An aspartate on one of the target's helices is a meeting point at this site: in the starting model, arginine, tyrosine and leucine side chains from the binder all gather around it. The target is a DUF6894 domain-containing protein from Shinella, possibly just one domain of it, and the binder is a 121-residue nanobody.

Target sequence: MERYYFKIQDQDGVLQPDRGFEFADMEKAKDEARTLLAEMAIDGLPNEPVDSISVELQDANRVPIVTFRLVLEAIPHGAQEV

Starting nanobody: EVQLVESGGGVVQPGGSLRLSCAASGFTFIVLYEYWYRQAAGIERELIARITDDGKTRYVDSVKGRFTISRDNSENTMYLQMNSLRAEDTGLYYCAKLVFDEERNTFPRIWGQGTLVTVSS

Backbone model:
Amino acid sequence: MERYYFKIQDQDGVLQPDRGFEFADMEKAKDEARTLLAEMAIDGLPNEPVDSISVELQDANRVPIVTFRLVLEAIPHGAQEV
Amino acid sequence: EVQLVESGGGVVQPGGSLRLSCAASGFTFIVLYEYWYRQAAGIERELIARITDDGKTRYVDSVKGRFTISRDNSENTMYLQMNSLRAEDTGLYYCAKLVFDEERNTFPRIWGQGTLVTVSS
Repeated sequence: MERYYFKIQDQDGVLQPDRGFEFADMEKAKDEARTLLAEMAIDGLPNEPVDSISVELQDANRVPIVTFRLVLEAIPHGAQEV
Repeated sequence: EVQLVESGGGVVQPGGSLRLSCAASGFTFIVLYEYWYRQAAGIERELIARITDDGKTRYVDSVKGRFTISRDNSENTMYLQMNSLRAEDTGLYYCAKLVFDEERNTFPRIWGQGTLVTVSS
């Protein structure tokens, strides 16, 4: 078991739990970070092209490893912008 | 295991108020987010309010100014104060929490069974 930390961001701001989370390895930690990002999307997608939701995975020393980010883009085709 | 139990639903006249409670029992997970949802007949379940671990709140437009989500950390209890109720607020109200399950090392969303709110004259 290895210890990891999360930094979570959405339209309401940043949530960074003070405690670490134990996973068997980094790949499992990444899998759970992606699952957490998907759960946040159930709360609502970003409303604007620049809005995003993210989950940053950090190592035991709180050094960033990777950030998983979800961005919603509306790309109009042949029409004026809304 | 952790169970969520809603209470406080009932029948109320338009313009009335209700306060829903969501009590957690069993061992405590680490809670990240807490929610209220509602489901009217023939409609998919709708998120109506969220409170973060640090107390920030978010509401859908249809309940802003009328509903207030809050929690009592010492009692593992979350509340929804519903004022100025309307007929369209009728539905089954669920509490939910996004938590960390230390036994499985996962982030599940756990749900209550719902409490019925009926707004009618």

Numbering runs sequentially along each chain, with no antibody scheme, so that aspartate is Asp43. Every structure and outcome here is a prediction, with no measured affinity behind it. Each design alters the parent sequence, meaning the best one so far.

## Histidine at 107

What does Phe107→His do in the binder's CDR3 loop? Predicted affinity falls. Phenylalanine nestles among the target's Phe6, Phe21, Glu32 and Leu36. Histidine adds hydrogen bonds to Glu32 but loses Phe21, suggesting that polar bonds do not repay the loss of a larger, greasier ring here.

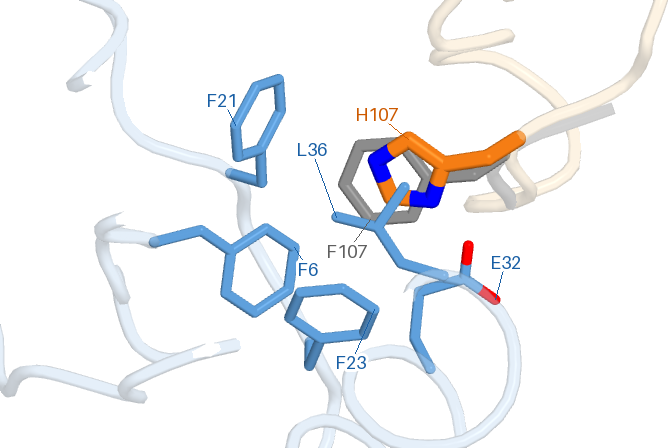
Phe107→His, with the old side chain gray, the new one orange, and target residues including Phe6, Phe21, Glu32 and Leu36 blue. In every panel, a dashed line is a polar contact in that particular model; a bond that most other predictions lack is treated as absent in the text.

## Tryptophan at 33

How does CDR1 take Tyr33→Trp? The design is a poorer predicted binder. Tyrosine rests against the target's Leu15, and the larger tryptophan also reaches Ile8 and Met40. Those added hydrophobic contacts do not explain the setback, and tyrosine stays.

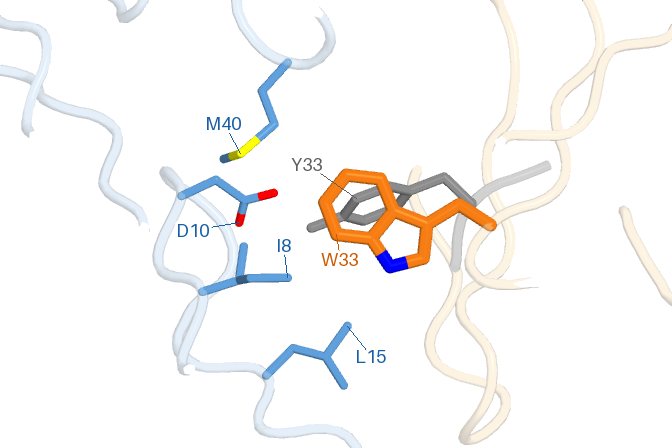
Tyr33→Trp beside the target's Ile8, Asp10, Leu15 and Met40.

## Histidine at 52

Does Thr52→His in CDR2 make a difference? Predicted affinity is about level, so the swap is dropped. Threonine has no lasting contact with the target. Histidine hydrogen-bonds to the target's Asp10, as the binder's Tyr33 now does too, but these bonds may only replace ones made with water.

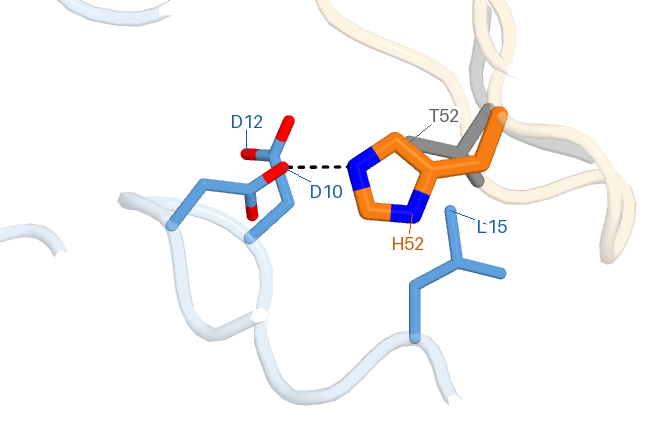
Thr52→His near the target's Asp10, Asp12 and Leu15.

## Methionine at 53

What about Asp53→Met, next door in CDR2? This design is expected to be a stronger binder, and it becomes the parent sequence. Aspartate only grazes the target's Leu15, whereas methionine lies against both Leu15 and Pro17. A flexible, nonpolar side chain probably suits this hydrophobic stretch of loop better than a charge does.

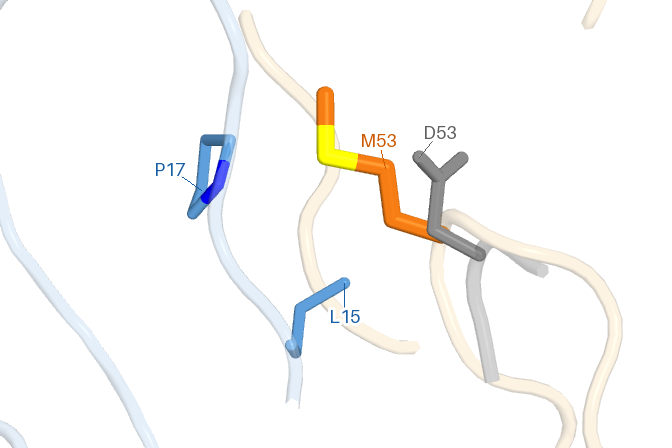
Asp53→Met with the target's Leu15 and Pro17.

## Isoleucine at 57

Does Thr57→Ile, further along CDR2, shift the prediction? The design is about as likely to bind, by the model, and threonine stays. It merely brushes the target's Asp12, and isoleucine finds no consistent partner, so the position seems peripheral.

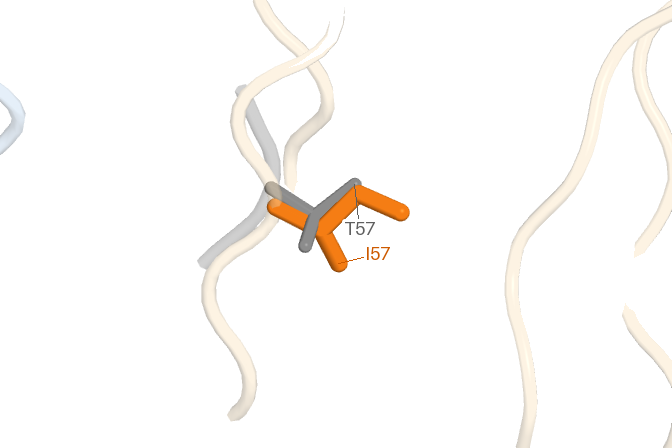
Thr57→Ile, with no target residue near enough to draw.

## Isoleucine at 106

What comes of Thr106→Ile in CDR3? Predicted affinity hardly moves, and the parent sequence stands. Both branched side chains lean on Glu32 in the target's helix, which suggests that threonine's hydroxyl is dispensable. The hydrogen bond from binder Tyr33 to target Asp10 appears here too, with no evident benefit.

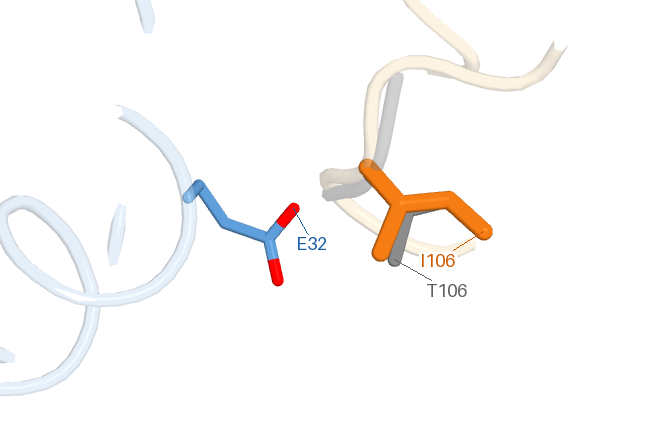
Thr106→Ile next to the target's Glu32.

## Leucine at 54

How does Asp54→Leu fare in CDR2? It is expected to give a weaker binder. Aspartate sits against the target's Leu15, while leucine lies against Asp12 and Gly13, and the binder's pose shifts.

Some contacts are gained, such as binder Leu32 with target Ile8. But the binder's Arg50 loses its salt bridge to Asp10, its Met53 leaves Pro17, and its Tyr33 leaves Leu15. The cost may lie in unsettling these neighbors.

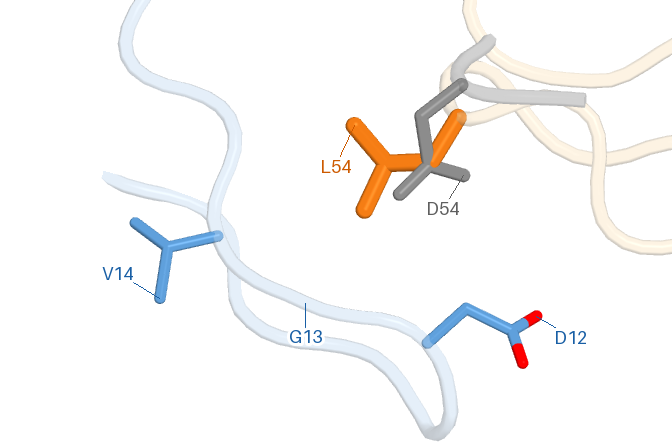
Asp54→Leu, with the old binder overlaid on the new pose, beside the target's Asp12, Gly13 and Val14.

## Tyrosine at 107

What happens when Phe107→Tyr adds a hydroxyl to the CDR3 ring? Predicted affinity falls. Tyrosine keeps the target's Glu32 and Leu36 and picks up Thr35, but gives up Phe6 and Phe21. Nearby, binder Phe100 parts from target Phe23, and binder Thr106 from Glu32. The hydroxyl plausibly keeps the ring from settling among the target's aromatic residues.

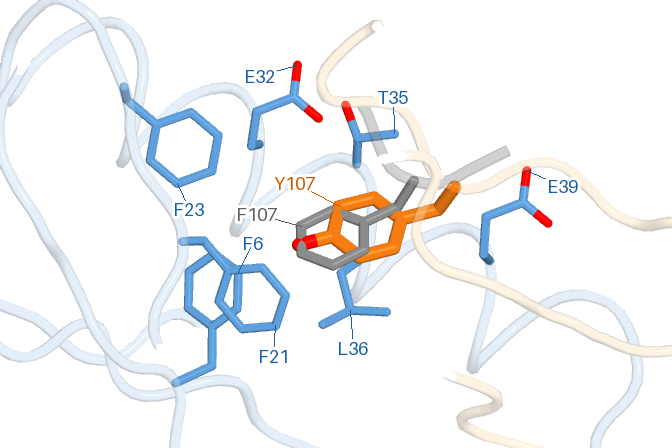
Phe107→Tyr among target residues including Phe6, Phe21, Glu32, Thr35 and Leu36.

## Valine at 30

Does trimming a carbon with Ile30→Val matter in CDR1? The design is a comparable predicted binder and is not kept. Isoleucine touches the target's Arg19 and Phe21, while the shorter valine reaches only Arg19. That particular contact with Phe21 appears to be worth little.

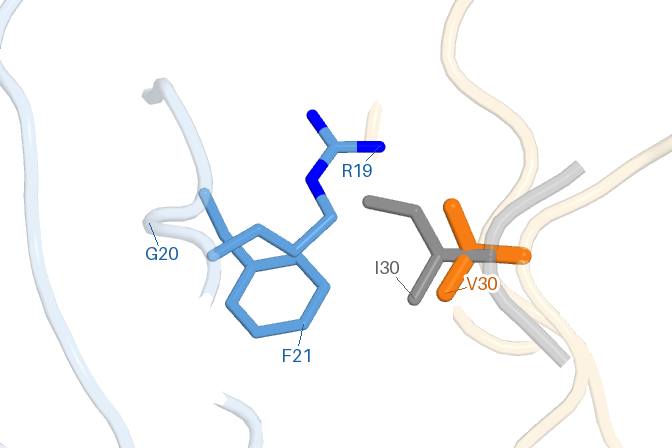
Ile30→Val alongside the target's Arg19, Gly20 and Phe21.

## Charges at 30 and 106

What does Ile30→Glu/Thr106→Arg do across CDR1 and CDR3? Predicted affinity stays roughly the same, and neither swap is carried forward. Glutamate gives up isoleucine's contacts with the target's Arg19 and Phe21 and sits near Asp18, another negative charge. Arginine turns threonine's simple contact with target Glu32 into a salt bridge.

Attraction and repulsion may cancel, but neither swap is tried alone. Other contacts move too, with binder Phe100 trading the target's Phe23 for Pro17.

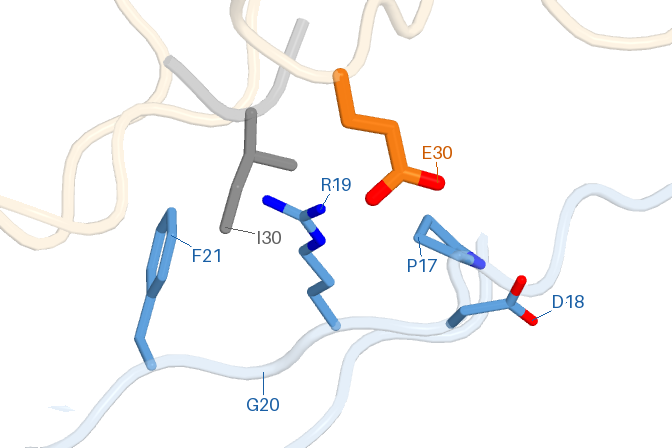
Ile30→Glu near the target's Pro17, Asp18, Arg19, Gly20 and Phe21.

## Histidine at 107, with Met53

How does Phe107→His behave now that the parent sequence carries Met53? The design is less likely to bind, by the model. As before, histidine hydrogen-bonds to the target's Glu32 and loses Phe21. This time binder Phe100 also lets go of Phe23, and binder Thr106 of Glu32. Every replacement tried at 107 is more polar and loses Phe21, which points to a preference for a plain aromatic ring.

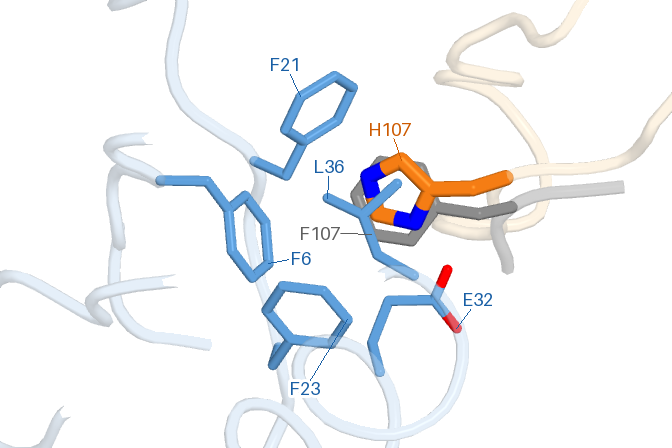
Phe107→His with the target's Phe6, Phe21, Phe23, Glu32 and Leu36.

## Serine at 105

What follows from Asn105→Ser in CDR3? Predicted affinity rises, and serine joins Met53 in the parent sequence. Like asparagine, it rests against the target's Phe23, but it also hydrogen-bonds to the backbone of Glu22. The shorter side chain seems to hold its hydroxyl at a good distance from that strand.

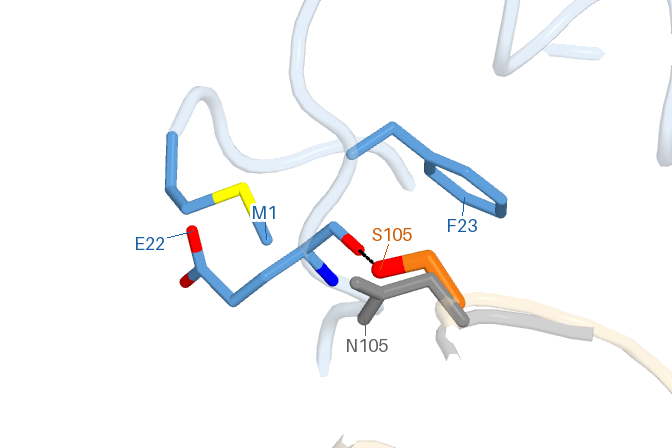
Asn105→Ser beside the target's Met1, Glu22 and Phe23.

## Phenylalanine at 105

And if Ser105→Phe puts a large ring in the same place? Predicted affinity is about unchanged, so serine stays. Phenylalanine gives up the backbone hydrogen bond and the contact with target Phe23, lying against Met1 and Glu22 instead. Binder Tyr33 also moves from the target's Leu15 to Asp10 and Met40. The new contacts may roughly make up for the old.

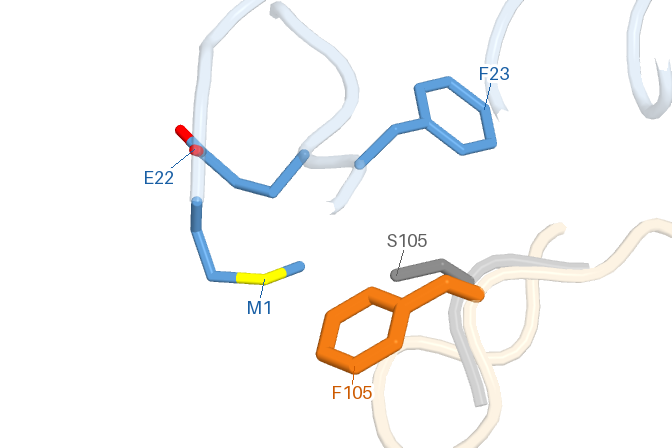
Ser105→Phe with the target's Met1, Glu22 and Phe23.

## Leucine at 50

What is the effect of Arg50→Leu in CDR2? The result is a poorer predicted binder. Arginine forms salt bridges with the target's Asp10, Asp12 and Asp43, linking an acidic loop to the helix. Leucine, shorter and uncharged, only skims Asp12. Removing a positive charge from the middle of this acidic cluster is the likely cost.

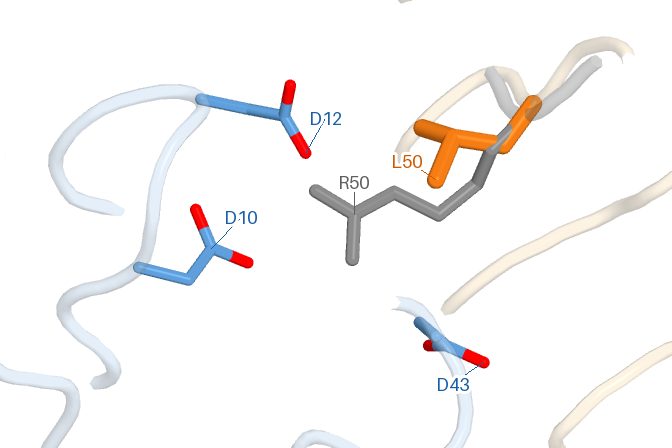
Arg50→Leu amid the target's Asp10, Asp12 and Asp43.

## Leucine at 100

How does CDR3 respond to Phe100→Leu? The design is expected to be a weaker binder. Phenylalanine meets the rings of the target's Phe21 and Phe23, while leucine keeps Phe21 and exchanges Phe23 for Pro17 and Arg19. Among other shifts, binder Lys56 loses a hydrogen bond to the backbone of target Val14. A flat ring probably fits this aromatic surface better than a branched chain.

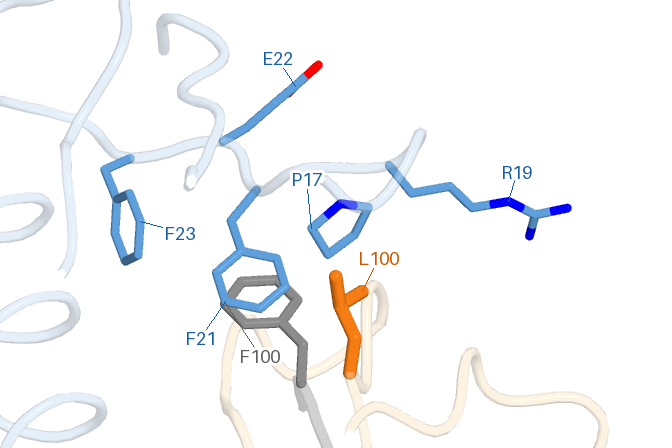
Phe100→Leu near the target's Pro17, Arg19, Phe21, Glu22 and Phe23.

## Arginine at 52 and leucine at 102

What does Thr52→Arg/Glu102→Leu do across CDR2 and CDR3? Predicted affinity rises, and both swaps are kept. Where threonine has no stable partner, arginine stretches along the target's Asp10, Asp12 and Leu15, forms a salt bridge with Asp10, and hydrogen-bonds to the backbone of Gly13 and Val14. At 102, leucine gives up glutamate's salt bridge with target Arg19 and scarcely reaches that residue.

Meanwhile, binder Tyr33 moves from Leu15 to Asp10, and binder Lys56 loses its bond to Val14. Arginine's reach and charge offer a plausible explanation for the gain, since the shorter, mostly neutral histidine makes little difference at 52. Still, the swaps arrive together, so neither can be given the credit.

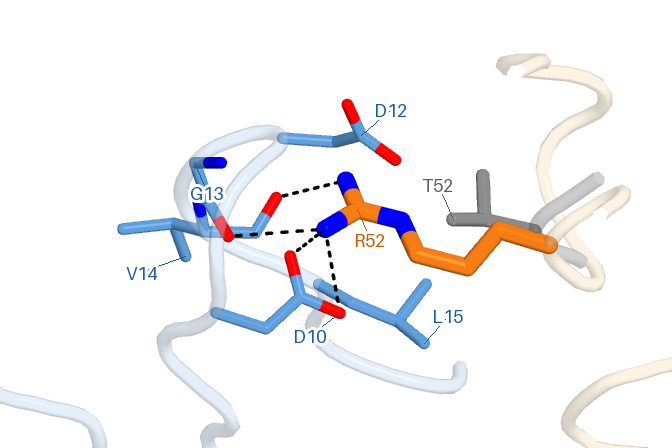
Thr52→Arg with the target's Asp10, Asp12, Gly13, Val14 and Leu15.

## What this target wants

The best design carries Thr52→Arg/Asp53→Met/Glu102→Leu/Asn105→Ser. It is a far better predicted binder than the starting nanobody, and its interface is modelled with confidence.

Final sequence: EVQLVESGGGVVQPGGSLRLSCAASGFTFIVLYEYWYRQAAGIERELIARIRMDGKTRYVDSVKGRFTISRDNSENTMYLQMNSLRAEDTGLYYCAKLVFDLERSTFPRIWGQGTLVTVSS

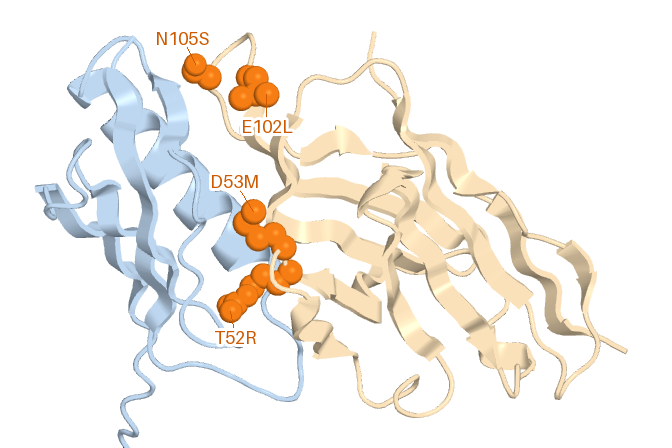
The whole final complex, with the target pale blue, the binder pale orange, and side chains that differ from the start as orange spheres.

The predictions favor positive charge facing the target's acidic residues. The binder's Arg50 spans Asp10, Asp12 and Asp43, and Arg52 engages the same loop, though it is tested only alongside Leu102. Binder Arg58 pairs with Asp12, Arg109 with Glu39 and Asp43, and Tyr35 hydrogen-bonds to Asp43, but these positions are never varied.

On the target's hydrophobic surface, the predictions favor phenylalanine at binder positions 100 and 107, which together cover Phe6, Phe21, Phe23 and Leu36. They also favor methionine over aspartate at 53, against the target's Leu15 and Pro17. At 105, serine bonds to the target's backbone, although phenylalanine does about as well. Binder positions 30, 57 and 106 tolerate the swaps tried.

By the model, the things to avoid in the binder are a polar ring at 107, leucine in place of Arg50, Asp54 or Phe100, and tryptophan at 33. An extra hydrogen bond or hydrophobic contact is no guarantee of higher predicted affinity, particularly when it displaces the aromatic contacts or salt bridges already there.